Nanobody variants against the PDZ domain of rat sorting nexin-27

The nanobody covered a surface of the rat sorting nexin-27 PDZ domain made mostly of loops and strands, with a helix at one edge and glutamates scattered among hydrophobic side chains.

Target sequence: VVRIVKSESGYGFNVRGQVSEGGQLRSINGELYAPLQHVSAVLPGGAADRAGVRKGDRILEVNGVNVEGATHKQVVDLIRAGEKELILTVLSVP

Starting nanobody: QLQLVESGGGLVQAGGSMRLSCAASGSIINHRVGWHRQAPGKQRELVAAITLLSTVYDDSVKGRFTISRDNTKNTVYLQMNSLKVEDTAVYYCARRPPGRPGADYWGQGTQVTVSS

Folding the sequences together gives this model.
């Protein structure tokens, strides 16, 4: 779980993933998940970078909401719903 | 402390339908809730899961089972249609804890028996 406070450059990361809802269950570290959006880029020195978010991290929760199987738009909308801060739960993929 | 209580199980003939309920003592709207099943001598398996934003199913039940929820009752349902003898199992409701995959809160289970 990481807490990211918005800076002048925003949160400083990009998200990529499926446009559609649902999908096939996938194994990550021995546990089954619906498809997850992932961190596709992290701005060096930005808020997300300082909080320890890394490129390739899978996004499991946004502000306490489980986002397994969610569309890219749903996850981005949840990320932007906060005014100043974002709480992510991420899974690091080896 | 979260409590999950499954109900709705019983005996049904193959081809029949049954609806299971999972009533939670606390909020589940933002969490993954899954139905799992365990047949005698087999490993417990995830059958279906629901989040605020999505539903997902194991391939063995797609098109036959529908997971849904009633947020006003903190209850998750599993509608099971076109039941087969191999669907016979104890069905468990589980909630994935925030930030801790693999440490789900589990109900006591409800028996579903499908006779031919």

Numbering runs sequentially along each chain and follows no antibody scheme. All structures and changes in binding were computed, and none was checked by experiment. Each round mutated the current lead, initially the starting nanobody, and was compared with it.

Round 1 introduced Thr51→Lys/Pro101→Met. In CDR2, Thr51 had rested against target Asn66, and in CDR3, Pro101 against target Leu60 and Leu91. The pair made predicted binding much weaker. The complex could not be modelled reliably, and neither mutation could be singled out.

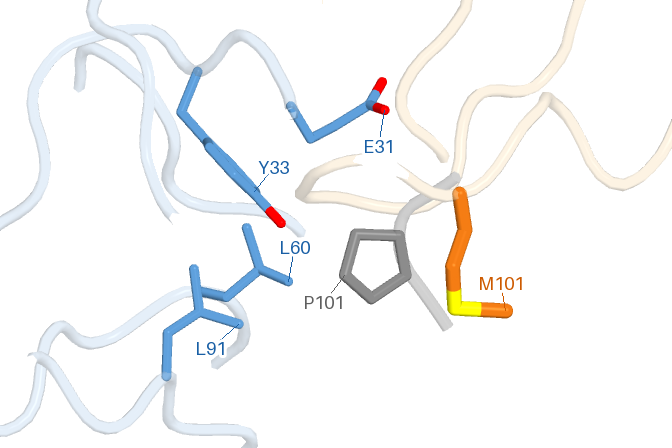
Pro101→Met, overlaid on the earlier design's pose, with the old side chain gray, the new one orange, and target Glu31, Tyr33, Leu60 and Leu91 blue. Throughout, dashed lines are the polar contacts of just the one model drawn; only those that persist from model to model count as bonds in the text.

Round 2 made His31→Ala in CDR1, where the histidine only grazed target Asn66. Upon this mutation, the complex was predicted to form about as readily, and the lead stayed. Alanine also grazed Asn66, suggesting that the ring contributed little.

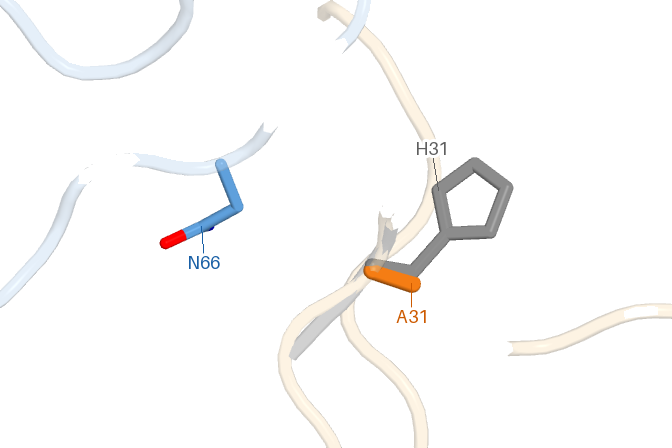
His31→Ala beside target Asn66.

Round 3 tried Thr51→Gln, at the contact with target Asn66. The computed verdict for binding was severe impairment. No dependable structure emerged, but the longer side chain may not have fitted the space threonine occupied.

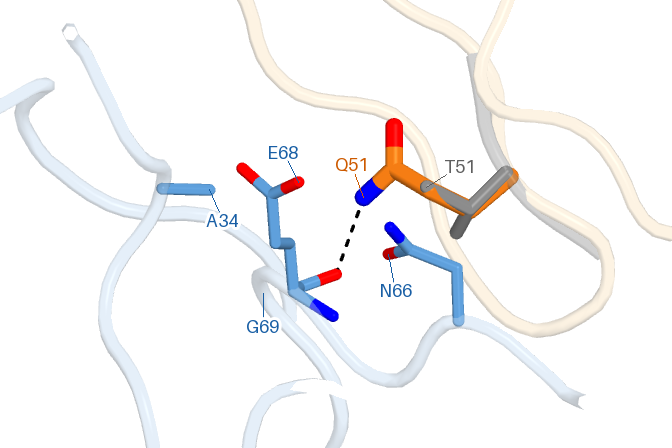
Thr51→Gln with target Ala34, Asn66, Glu68 and Gly69.

Round 4 put a ring at the same contact with Thr51→His. This made predicted binding far weaker. Its contacts were uncertain, although a second bulky polar replacement faring so badly pointed to limited room.

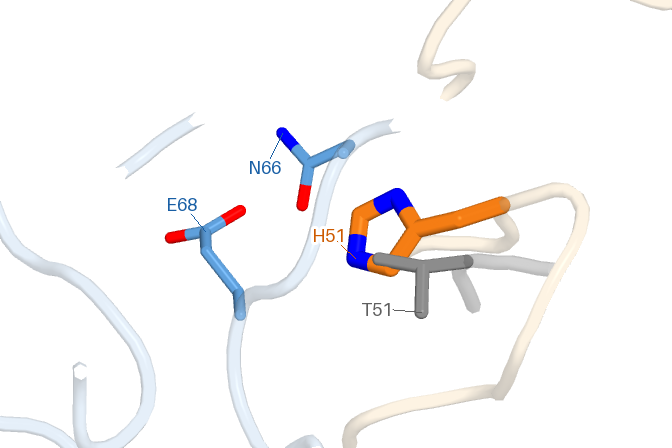
Thr51→His with target Asn66 and Glu68.

Round 5 made Arg32→Gln in CDR1. The arginine had formed a salt bridge with target Glu68 and a hydrogen bond to the backbone of target Leu32. With glutamine, the complex was predicted to form far less readily. The binder's placement was unresolved, but a neutral amide cannot make a salt bridge, which probably mattered.

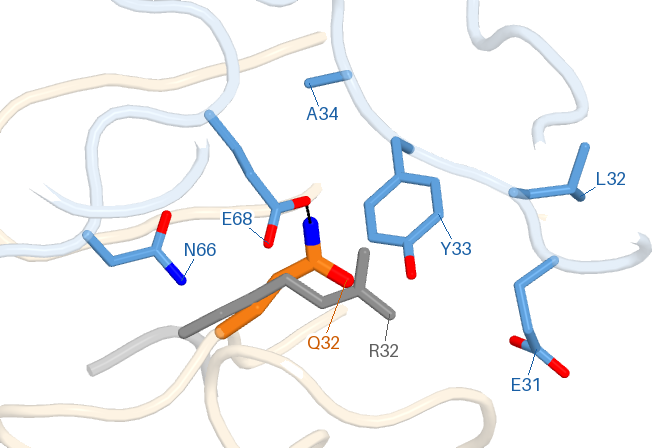
Arg32→Gln among target residues including Leu32, Tyr33 and Glu68.

Round 6 combined Arg32→Lys/Pro97→Glu, changing that arginine and a CDR3 proline that brushed target Glu61. The predicted result was impairment, with no trustworthy model of the contacts. Lysine's positive charge may have softened the loss relative to glutamine, but its shorter reach could not be separated from the effect of placing an acid near Glu61.

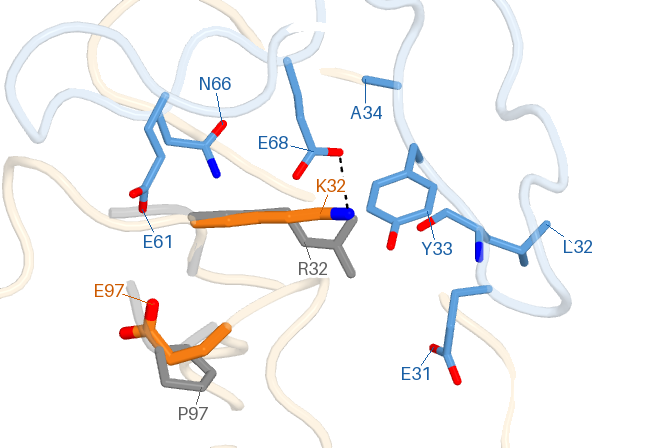
Arg32→Lys/Pro97→Glu among target residues including Leu32, Glu61 and Glu68.

Round 7 introduced Tyr57→Val/Gly102→Pro. Tyr57 in CDR2 had no lasting target contact, and Gly102 in CDR3 just reached target Glu31. The pair left predicted binding about the same and was not kept. Val57 stayed out of contact and Pro102 settled against Glu31, while binder Arg96 lost its salt bridge to Glu31 and binder Val56 lost contact with target Gly22. Gains and losses may have cancelled.

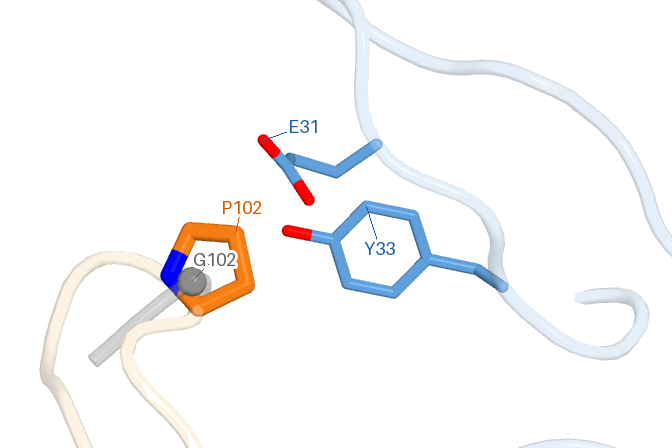
Gly102→Pro with target Glu31 and Tyr33.

Round 8 made Arg96→Asn/Gly99→Tyr in CDR3. Arg96 had formed salt bridges with target Glu31 and Glu68, hydrogen-bonded to the target's Leu32 backbone and leaned on its Tyr33. The Gly99 backbone had hydrogen-bonded to target Glu61. After both mutations, the complex was expected to form less readily. Its geometry was uncertain, and either lost charge or added bulk could have been responsible.

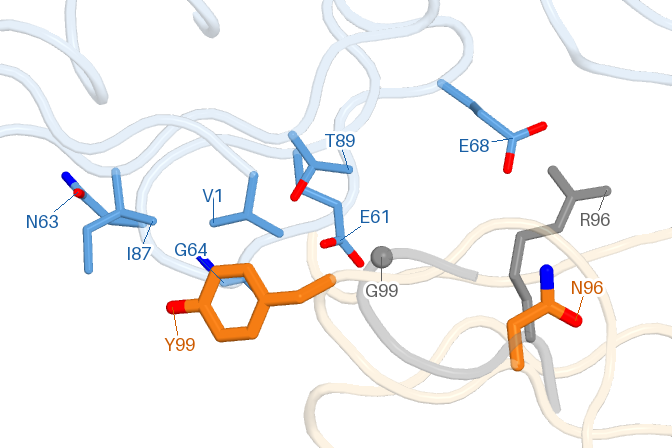
Arg96→Asn/Gly99→Tyr among target residues including Glu61, Glu68 and Thr89.

Round 9 tried Thr51→Val, exchanging a hydroxyl for a methyl group beside target Asn66. The computed verdict was impairment, though milder than with glutamine or histidine. No reliable contacts could be read. Because valine nearly matches threonine in size, the hydroxyl probably mattered as well as the fit.

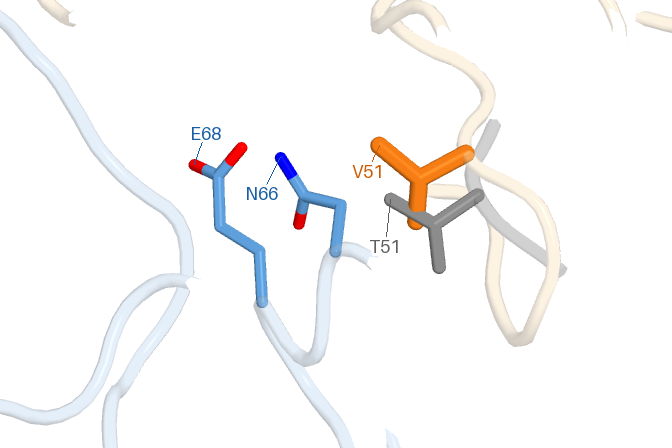
Thr51→Val with target Asn66 and Glu68.

Round 10 made Arg32→Ile, at the residue linking target Leu32 and Glu68. The mutation made predicted binding much weaker. No clear bound arrangement was found, plausibly because a hydrocarbon side chain could supply neither polar interaction.

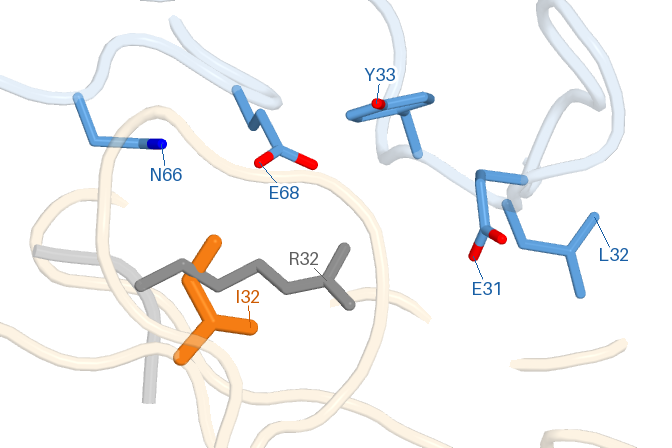
Arg32→Ile with target Glu31, Leu32, Tyr33, Asn66 and Glu68.

Round 11 introduced Pro98→Thr in CDR3, where the proline lightly touched target Glu61. Upon this change, the complex was predicted to form more readily, and the variant became the current lead. Thr98 touched Glu61 just as lightly, and binder Pro101 lost contact with target Leu60, so the contacts did not explain the gain. Removing the proline may have relaxed the loop.

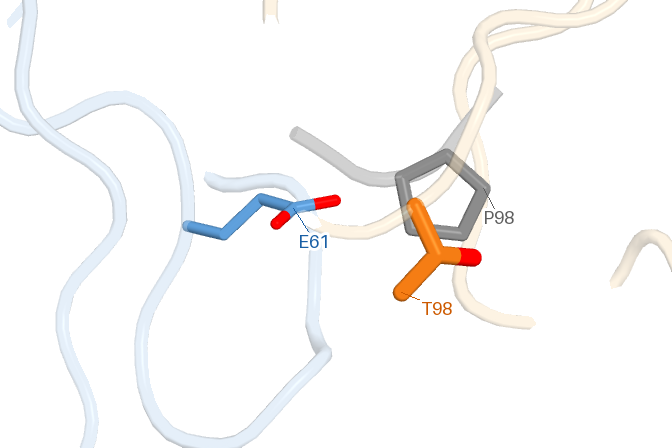
Pro98→Thr beside target Glu61.

Round 12 combined Tyr57→Phe/Arg96→Tyr. Tyr57 still had no steady partner, while Arg96 engaged the target's Leu32 backbone, Tyr33 and Glu68. The predicted outcome was severe impairment, and the interface could not be defined. Loss of the arginine, shared with round 8, seemed the likelier cause, although it was never mutated alone.

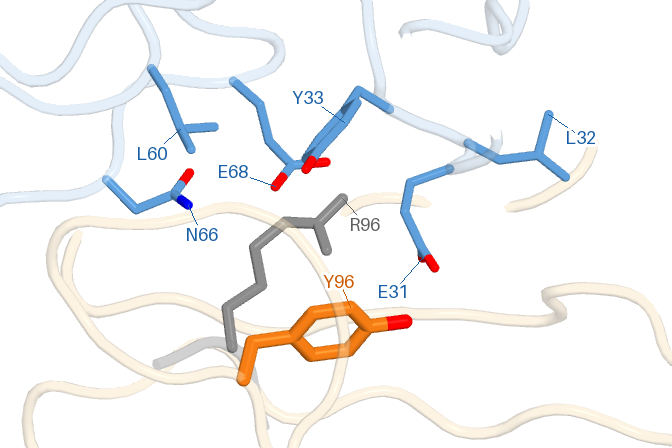
Arg96→Tyr among target residues including Glu31, Leu32, Tyr33 and Glu68.

Round 13 tried Arg32→Thr, again replacing the partner of target Leu32 and Glu68. This made computed binding far weaker and gave no credible complex. Like glutamine and isoleucine, threonine presumably lacked the charge and length to hold both.

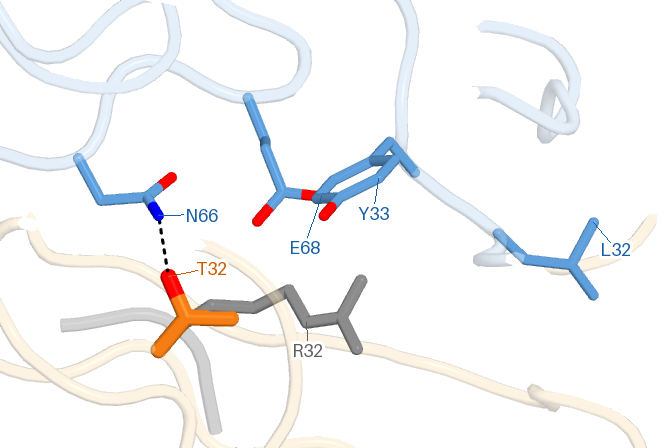
Arg32→Thr with target Leu32, Tyr33, Asn66 and Glu68.

Round 14 made Pro97→Ala, where the proline skimmed target Glu61. With alanine, the complex was predicted to form more readily, and the mutation joined Thr98 in the current lead. The contact remained marginal and offered no explanation. A freer backbone may have helped; glutamate had fared differently here, but it carried a charge and came with a change at binder Arg32.

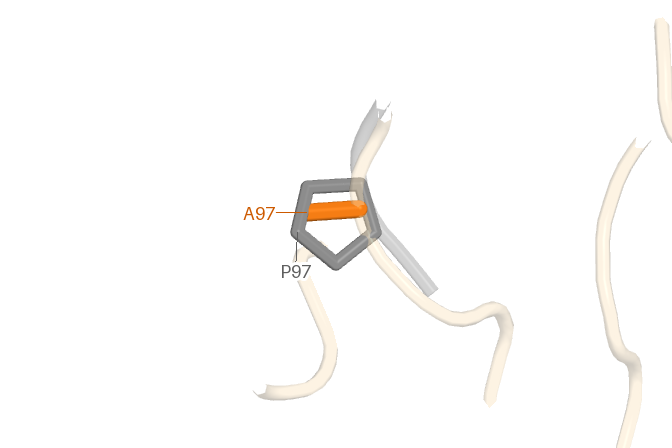
Pro97→Ala, with no target residue near enough to be drawn.

Round 15 introduced Leu53→Phe in CDR2, where leucine lay against target Val67, Ala70 and Gln74. The computed verdict was essentially no change, and the lead stayed. Phenylalanine kept those contacts and reached target Leu78. Binder Arg32 pressed against target Glu68, and binder Thr51 and Ser54 hydrogen-bonded to that residue's backbone. Ser54, however, let go of target Glu21 and Gly22, which may have offset the gains.

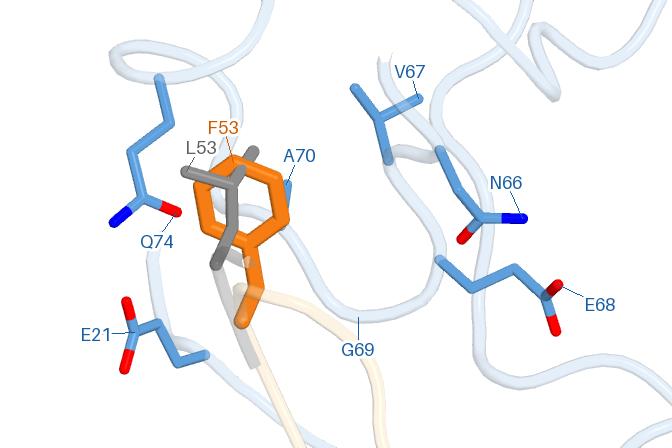
Leu53→Phe among target residues including Val67, Ala70 and Gln74.

Round 16 made Val56→Leu in CDR2, where valine sat against target Gly22, Leu25 and Ala34. The mutation made predicted binding weaker. Leucine kept only Leu25 and Ala34. Although binder Leu52 gained contact with target Val65, hydrogen bonds were lost from binder Ser54 to target Gly22 and Gly69, and from binder Thr55 to target Glu21. The longer side chain probably nudged CDR2 out of place.

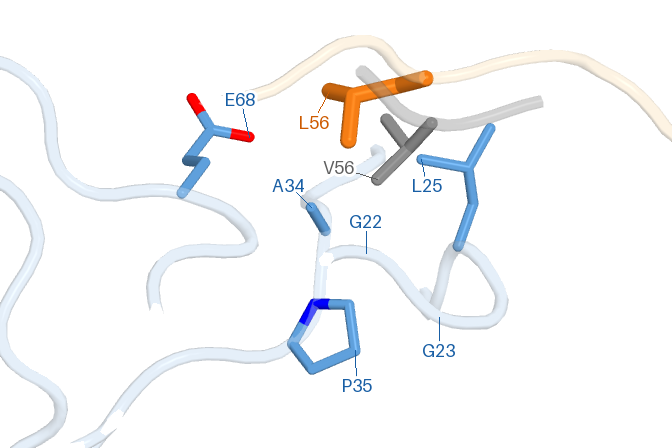
Val56→Leu among target residues including Gly22, Leu25 and Ala34.

Round 17 combined Leu53→Phe/Asp104→Tyr. Leu53 touched target Val67, Ala70 and Gln74, while Asp104 in CDR3 had no persistent contact. Upon these mutations, the complex was predicted to form more readily, and both were kept. The contact changes of round 15 recurred, and Tyr104 lay against target Glu31 and hydrogen-bonded to it. Since Phe53 alone had been neutral, the gain likely came from replacing an acid with a hydrogen-bond donor near a glutamate, possibly with help from Phe53.

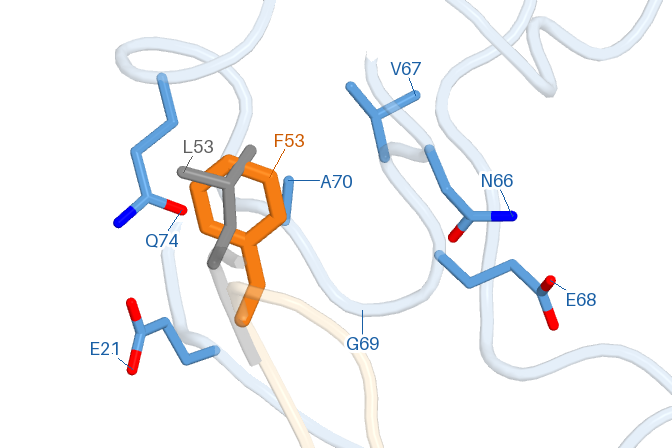
Leu53→Phe in the double mutant, among target residues including Val67, Glu68, Ala70 and Gln74.

The best design overall carried Leu53→Phe/Pro97→Ala/Pro98→Thr/Asp104→Tyr. It ranked far above the start in predicted binding, and its interface was modelled with confidence.

Final nanobody: QLQLVESGGGLVQAGGSMRLSCAASGSIINHRVGWHRQAPGKQRELVAAITLFSTVYDDSVKGRFTISRDNTKNTVYLQMNSLKVEDTAVYYCARRATGRPGAYYWGQGTQVTVSS

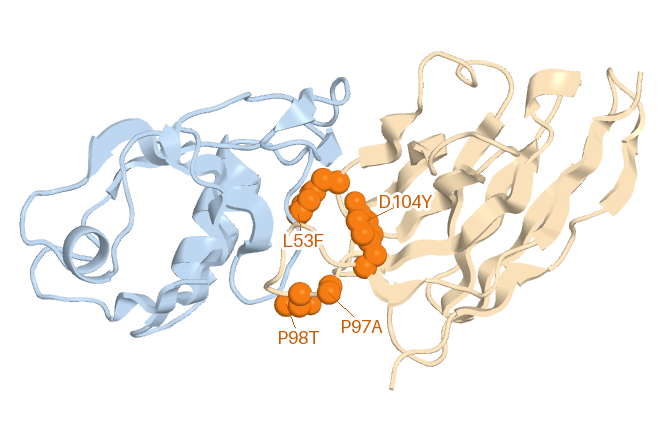
The whole final complex, with the target pale blue, the binder pale orange and side chains that differ from the start as orange spheres.

The predictions favored a binder with arginines at positions 32 and 96, meeting the target's Glu68, Glu31 and Leu32 backbone, though the evidence for Arg96 came only from paired mutations. In CDR2 they favored a small, hydroxyl-bearing threonine at 51, a compact valine at 56, and leucine or phenylalanine at 53 against target Val67 and Ala70. In CDR3 they preferred alanine and threonine to prolines at 97 and 98, and, alongside Phe53, a tyrosine at 104 facing target Glu31. The best design also retained Gly99, bonded to target Glu61, and Pro101, against target Leu60, Thr89 and Leu91, though neither was varied alone. The changes the predictions argued against were replacing either arginine, adding bulk at 51 or 56, and removing the hydroxyl at 51.